# A helical minibinder against a DUF2059 domain

The starting design is an 85-residue minibinder that lays its second helix across a DUF2059 domain-containing protein from Flavobacteriaceae, with its first helix adding contacts alongside.

Target: MKKQIITFLLFVFTLGISAQENDQFKEDTIKFIKLTGTETAFDGVIAQLETEIPEVNLEAYRKAALKTTDELYDKIAGLYMEEFSHAEIQELISFYNSALGKKMAEKQLMLTQKGMGLGQNWGIEMQQLATKYKSLIVVD

Starting binder: SDAEIAELRRRLRRRQRQRADFFSDNRPRIARAQRIVNGEADDDDVDLADRAEALATLLGPFLFNNFMQQIIFVIQQRLRRALAQ

Structure prediction before any mutation:
């Protein structure tokens, strides 16, 4: 009886320490995600859809939208926590707080969009090259 | 070590390829969504539901690109530290 109670208390204590550390890891991960330009992107979606919302409903809409983004941050944080350690998240936070990191966050959406266009053009070129060289004999 | 450097270079190449493949595989869907968001769509019947779907479609590539870029950044920093030793 006493051995089982002591073992149970040690187990419960261990779970409590792990849960508290995991909560801090998650909080830091969400903080990091917000530094990367993601919060601005979510806010942009929310704002763009407001033009269709009657003024009387805007406050309720915004409150509901913020709740959905909180749930989305939790899900995205889970993906990051599978790939990064807590120490690596803290290193990323330090980078995104630097002048270069802030510039990267500000430019990321535009660079992603323009890079997709460049990649599309390059993909067309590669398809043409592959078609050409598939039928050639002895090409350098 | 040389083994660590070789493994980090292998992981870096793999992640760079993953990012490129994602954009290549999703290119037509992303391009259509971008036109809708920018108001450049040829379709006359773009409504609120279409606009919301297009915005959601563009969030995926943005989030994926951030995620892969951050993985690649961490690998590069570890590689720089290993090479400096």
């Amino acid at each position: 009886m006493k051995k089982q109670i002591i073992t149970f208390l040690l187990f419960v204590f261990t779970l409590g320490i792990s849960a508290q550390e995991n909560d801090q890891f998650k909080e830091d991960t969400i903080k990091f995600i917000k530094l990367t330009g993601t919060e601005t992107a979510f806010d942009g979606v929310i704002a763009q859809l407001e033009t269709e919302i009657p003024e009387v409903n805007l406050e309720a809409y915004r409150k509901a939208a913020l709740k959905t983004t909180d749930e989305l941050y939790d899900k995205i944080a889970g993906l990051y926590m599978e790939e990064f350690s807590h120490a690596e998240i803290q290193e990323l936070i330090s980078f995104y707080n630097s002048a270069l990191g802030k510039k990267m966050a500000e430019k990321q959406l535009m660079l992603t969009q323009k890079g997709m266009g460049l990649g599309q053009n390059w993909g067309i070129e590669m398809q043409q090259l592959a078609t050409k060289y598939k039928s050639l004999i002895v090409v350098d | 070590s040389d083994a660590e450097i070789a493994e980090l270079r292998r992981r870096l190449r793999r992640r760079q390829r993953q990012r490129a493949d994602f954009f290549s595989d999703n290119r037509p869907r992303i391009a259509r969504a971008q036109r809708i968001v920018n108001g450049e769509a040829d379709d006359d019947d773009v409504d609120l539901a279409d606009r919301a779907e297009a915005l959601a479609t563009l969030l995926g590539p943005f989030l994926f690109n951030n995620f892969m870029q951050q993985i690649i950044f961490v690998i590069q920093q570890r590689l720089r530290r290993a090479l400096a030793q």

All structures and outcomes here are computed predictions, not assay results. Each step mutates the parent, the best design so far.

## Along the second helix

The first step changes Q to N at position 70. Binder Q70 lies against target F32 and Y80 and hydrogen-bonds to Y80 and Y96. Predicted binding is improved, and the mutation is kept. N70 preserves both bonds and gains target L92 as a neighbor, suggesting that a shorter amide fits this aromatic pocket more comfortably.

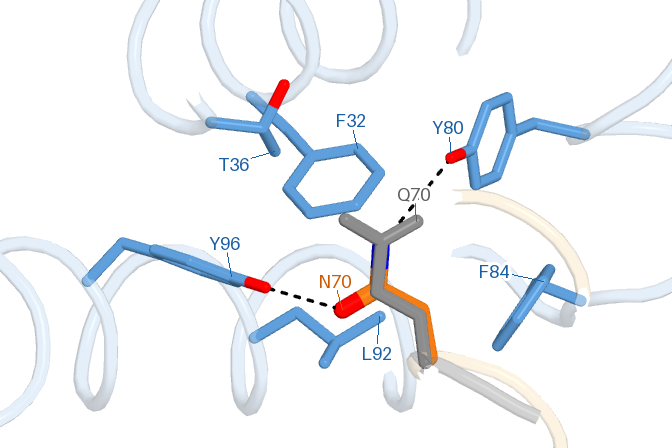
Q to N at position 70 (old side chain gray, new orange), with target F32, Y80, L92 and Y96 in blue. Dashes in these pictures mark polar contacts in a single prediction; the text goes by what most predictions agree on, which may be fewer bonds.

Next comes R to Q at position 51, where the binder's arginine forms a salt bridge with target E52. The variant comes out behind in the prediction and is dropped. Q51 only grazes target L49, and the lost charge pairing is the likely cost.

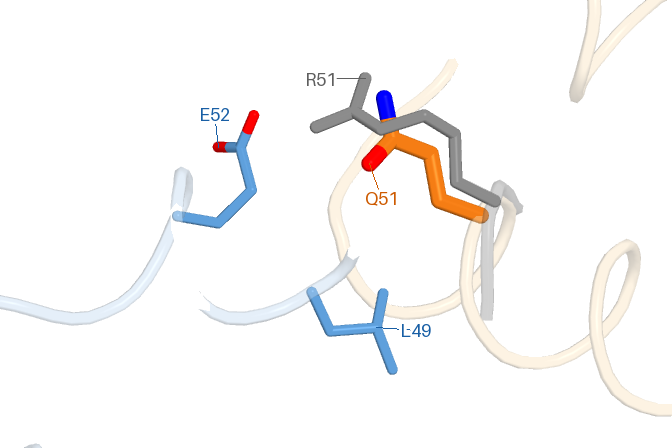
R to Q at position 51, near target L49 and E52.

The next step pairs I to L at position 30 with F to W at position 73. Binder I30 touches target M116, while F73 rests on target L92 and F95. Predicted binding is essentially unchanged, so the parent stays. Both replacements keep those contacts, and W73 also reaches target E91, apparently to little benefit.

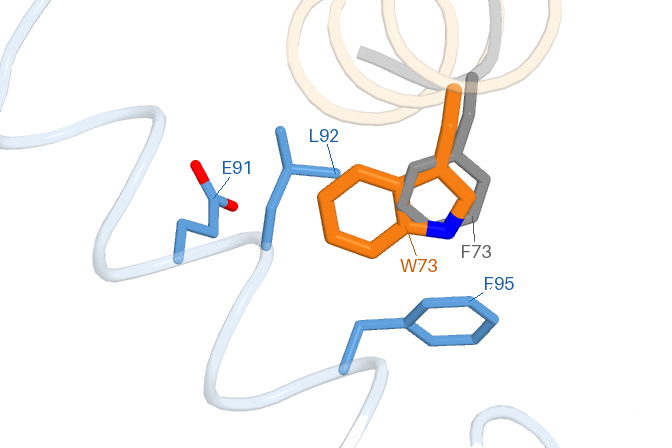
F to W at position 73, with target E91, L92 and F95.

L to D at position 55 is tried with R to N at position 78. Binder L55 nestles against target V45, Q48 and L49, and R78 forms a salt bridge with target E88. Predicted affinity is far lower, and both are discarded. The variant cannot be placed reliably, so its contacts are unknown. A carboxylate probably suits this hydrophobic patch poorly, but the lost arginine may also matter.

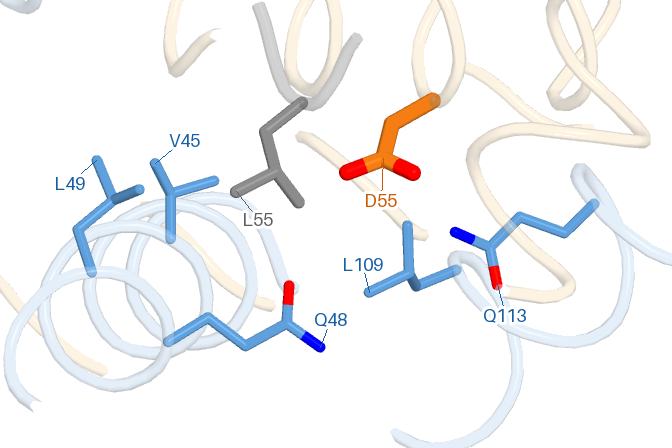
L to D at position 55, overlaid on the parent's pose near target V45, Q48 and L49.

## The middle of the interface

F to Y at position 62 comes with N to Q at position 66. Binder F62 contacts target G37, T38, A41, Q108 and L109, while N66 hydrogen-bonds to Q108. The pair is computed to be favorable and is carried forward. Y62 stays against target A41, Q108 and L109. Q66 keeps its bond and adds others to target T38 and to the side chain and backbone of T36. Its longer reach may help, though the mutations cannot be credited separately.

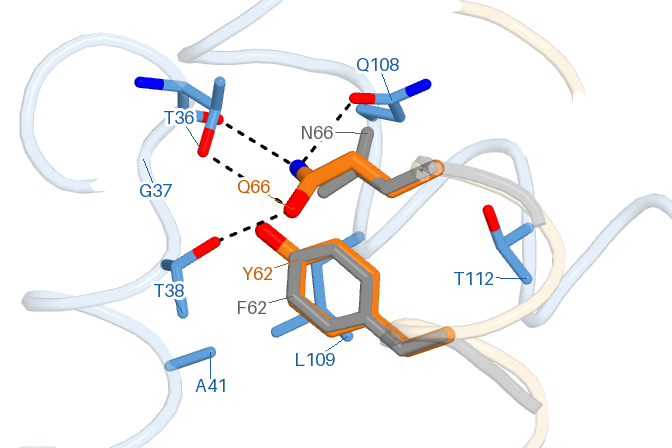
F to Y at position 62 and N to Q at position 66, with target T36, T38, A41, Q108 and L109.

The following step combines D to P at position 43, P to A at position 61 and N to Q at position 65. Binder D43, in a loop, has no lasting target contact; P61 touches target M116, and N65 hydrogen-bonds to target T112. Predicted affinity is much higher, and this becomes the parent. P43 remains off the interface, A61 still meets M116, and Q65 touches T112 without the bond. Binder L59 gains target A41 and V45. Removing a proline, which cannot donate a backbone hydrogen bond, may let the helix seat better, while a loop proline may add rigidity.

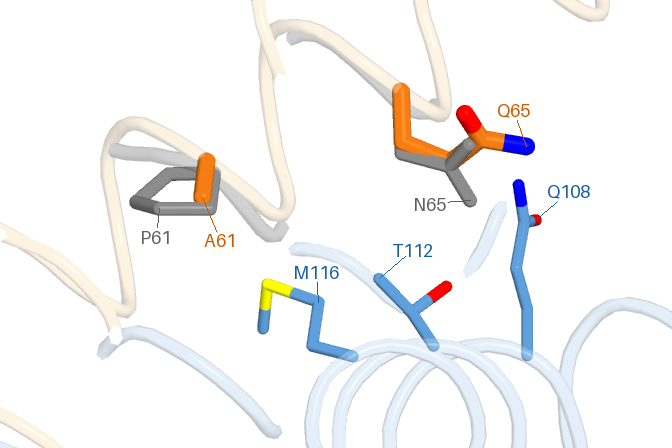
P to A at position 61 and N to Q at position 65, with target Q108, T112 and M116.

L to R at position 58 is then joined with A to P at position 61. Binder L58 brushes target M116, which A61 also contacts. The variant falls far behind in the prediction and is set aside. R58 hydrogen-bonds to target Q113, and P61 still touches M116. The result fits the idea that proline disturbs this helix, although the arginine could share responsibility.

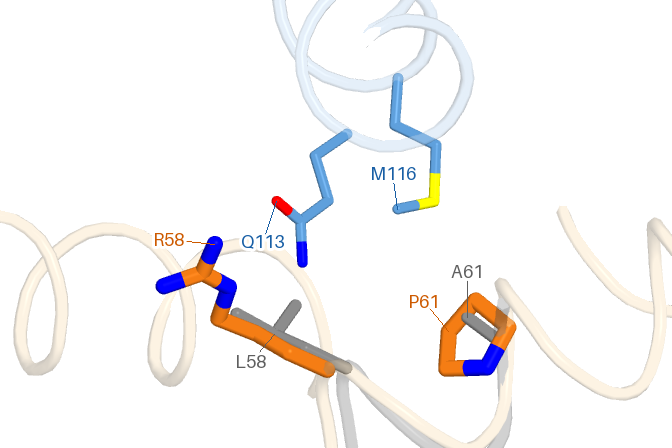
L to R at position 58 and A to P at position 61, with target Q113 and M116.

## Around target E52 and along the helix face

R to K at position 51 replaces a binder arginine that now bonds to the backbone of target Q48 as well as pairing with E52. Predicted binding holds level, and arginine stays. K51 keeps the backbone bond, touches target L49 and hydrogen-bonds to T51. It forms no salt bridge, so a nearby positive charge or these substitute contacts may suffice.

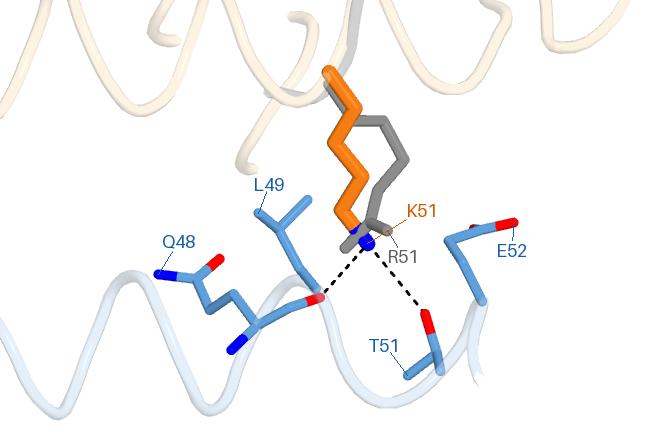
R to K at position 51, with target Q48, L49, T51 and E52.

R to H at position 51 accompanies L to G at position 59. Binder R51 engages target Q48 and E52, and L59 covers target A41, F42 and V45. Predicted binding is sharply reduced, so neither is kept. H51 bonds to Q48 but loses E52, while G59 makes no persistent contact. Glycine likely leaves a cavity and loosens the helix, perhaps compounding the lost charge.

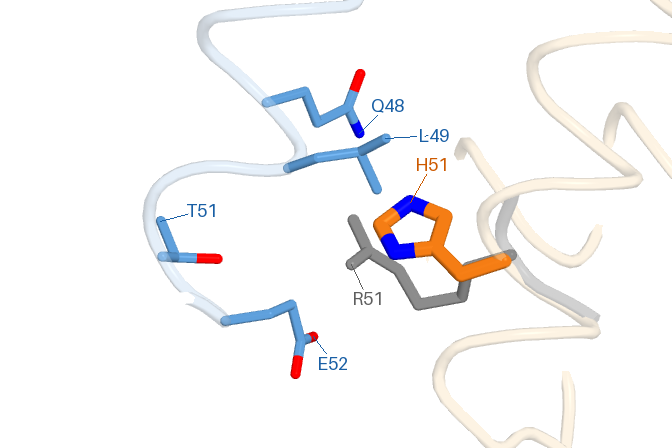
R to H at position 51, with target Q48, L49 and E52.

Another step makes R to L at position 51, Q to E at position 65 and F to T at position 67. Besides removing binder R51's links to target Q48 and E52, it replaces Q65, against target T112, and F67, against target L79, Y80 and E83. The combination is computed to be unfavorable and is dropped. L51 touches target L49, E65 stays on T112, and T67 contacts only Y80, through a hydrogen bond and packing. Lost aromatic coverage and altered charges are both plausible causes.

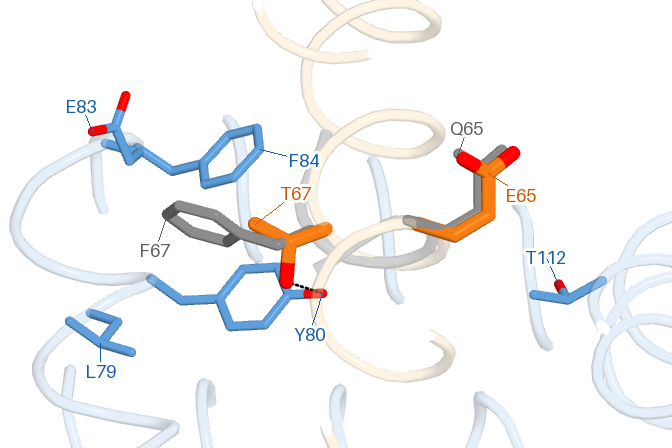
Q to E at position 65 and F to T at position 67, with target L79, Y80, E83 and T112.

## The first helix and neighboring positions

Q to M at position 34 removes a binder hydrogen bond to the backbone of target Q113. Predicted affinity is about the same, and the parent stands. M34 leans on target M116 and G117, seemingly an even trade of polar for nonpolar contact.

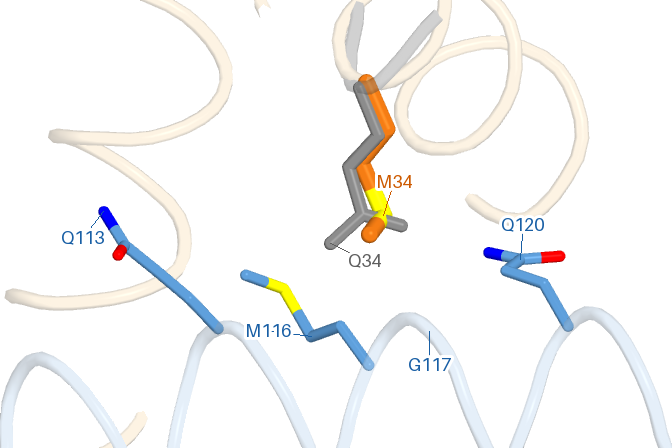
Q to M at position 34, with target Q113, M116 and G117.

L to I at position 79 alters a binder residue with no regular target partner. The mutation is neutral in the prediction and is not retained. I79 has no partner either, which probably explains the indifference.

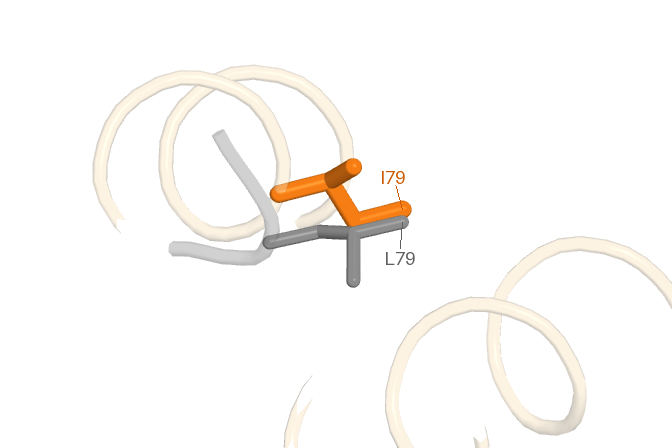
L to I at position 79, with no target residue close enough to draw.

With L to I at position 63, the residue replaced sits against target I76. Predicted binding is effectively unchanged, and leucine remains. Binder I63 makes the same contact, so either branched shape appears to fit.

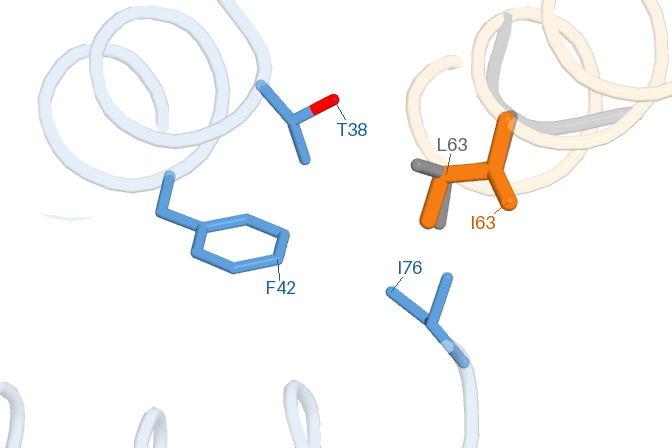
L to I at position 63, with target T38, F42 and I76.

R to L at position 15 takes away the binder's salt bridge with target E83. Predicted affinity is lower, and the mutation is rejected. L15 finds no stable contact, suggesting that this site rewards a long, positive side chain.

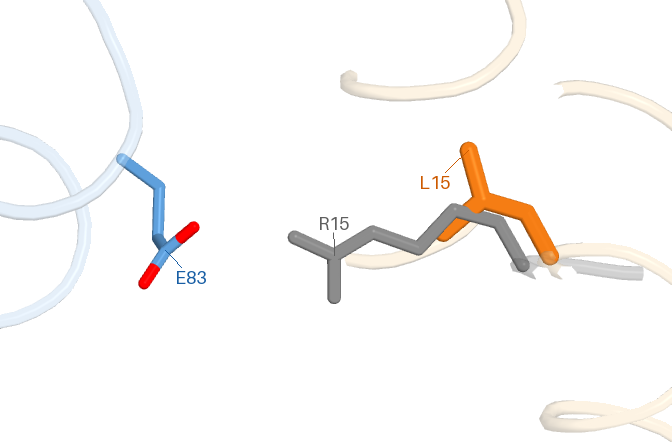
R to L at position 15, with target E83.

## Around target Q108 and Q120

Q to N at position 65 and Q to N at position 66 are made together. Binder Q65 touches target T112, and Q66 bonds to target T36, T38 and Q108. The variant ties with the parent in the prediction and is not adopted. N65 regains the T112 hydrogen bond, while N66 bonds only to T36. Unless these effects cancel, the earlier gains probably owe more to the mutations that accompanied the glutamines.

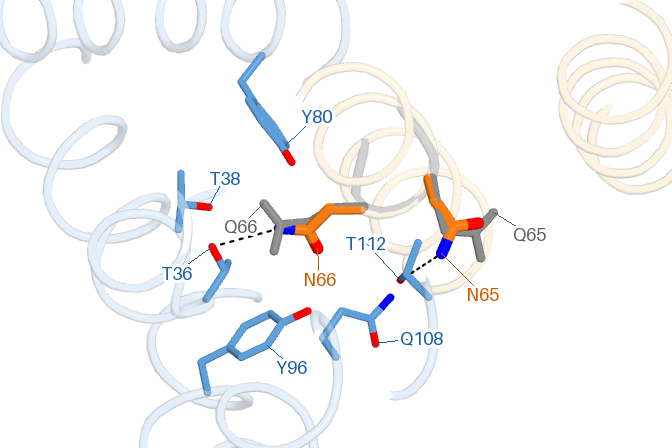
Q to N at positions 65 and 66, with target T36, T38, Q108 and T112.

R to A at position 27 shortens a binder side chain lying against target Q120 and G123. Predicted binding scarcely changes, and the parent is kept. A27 loses both contacts, which therefore seem dispensable.

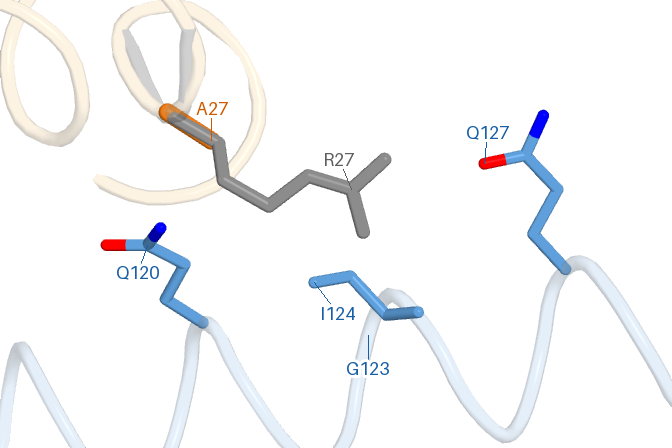
R to A at position 27, with target Q120 and G123.

## What the target wants

The best design carries P43, A61, Y62, Q65, Q66 and N70, and comes out far ahead of the start in the prediction.

Final binder: SDAEIAELRRRLRRRQRQRADFFSDNRPRIARAQRIVNGEADPDDVDLADRAEALATLLGAYLFQQFMQNIIFVIQQRLRRALAQ

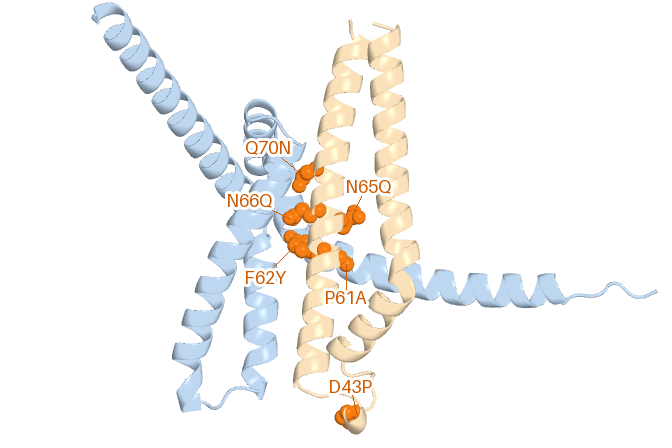
The final complex, with the target pale blue, the binder pale orange and mutated side chains as orange spheres.

The predictions favor a hydrophobic face on the binder's second helix: leucines at positions 55 and 59 against target V45 and its neighbors, leucine or isoleucine at 63, and aromatic rings at 62, 67 and 73. Position 70 prefers asparagine to glutamine for bonding to target Y80 and Y96, while either amide serves at 65 and 66. Positive side chains are favored at 15 and 51, near target E83 and E52. Binder positions 27, 34 and 79 tolerate the changes tried.

The predictions argue against neutralizing 15 or 51. They also discourage aspartate at 55, glycine at 59, proline at 61 and threonine at 67, though each of these is judged only alongside other mutations.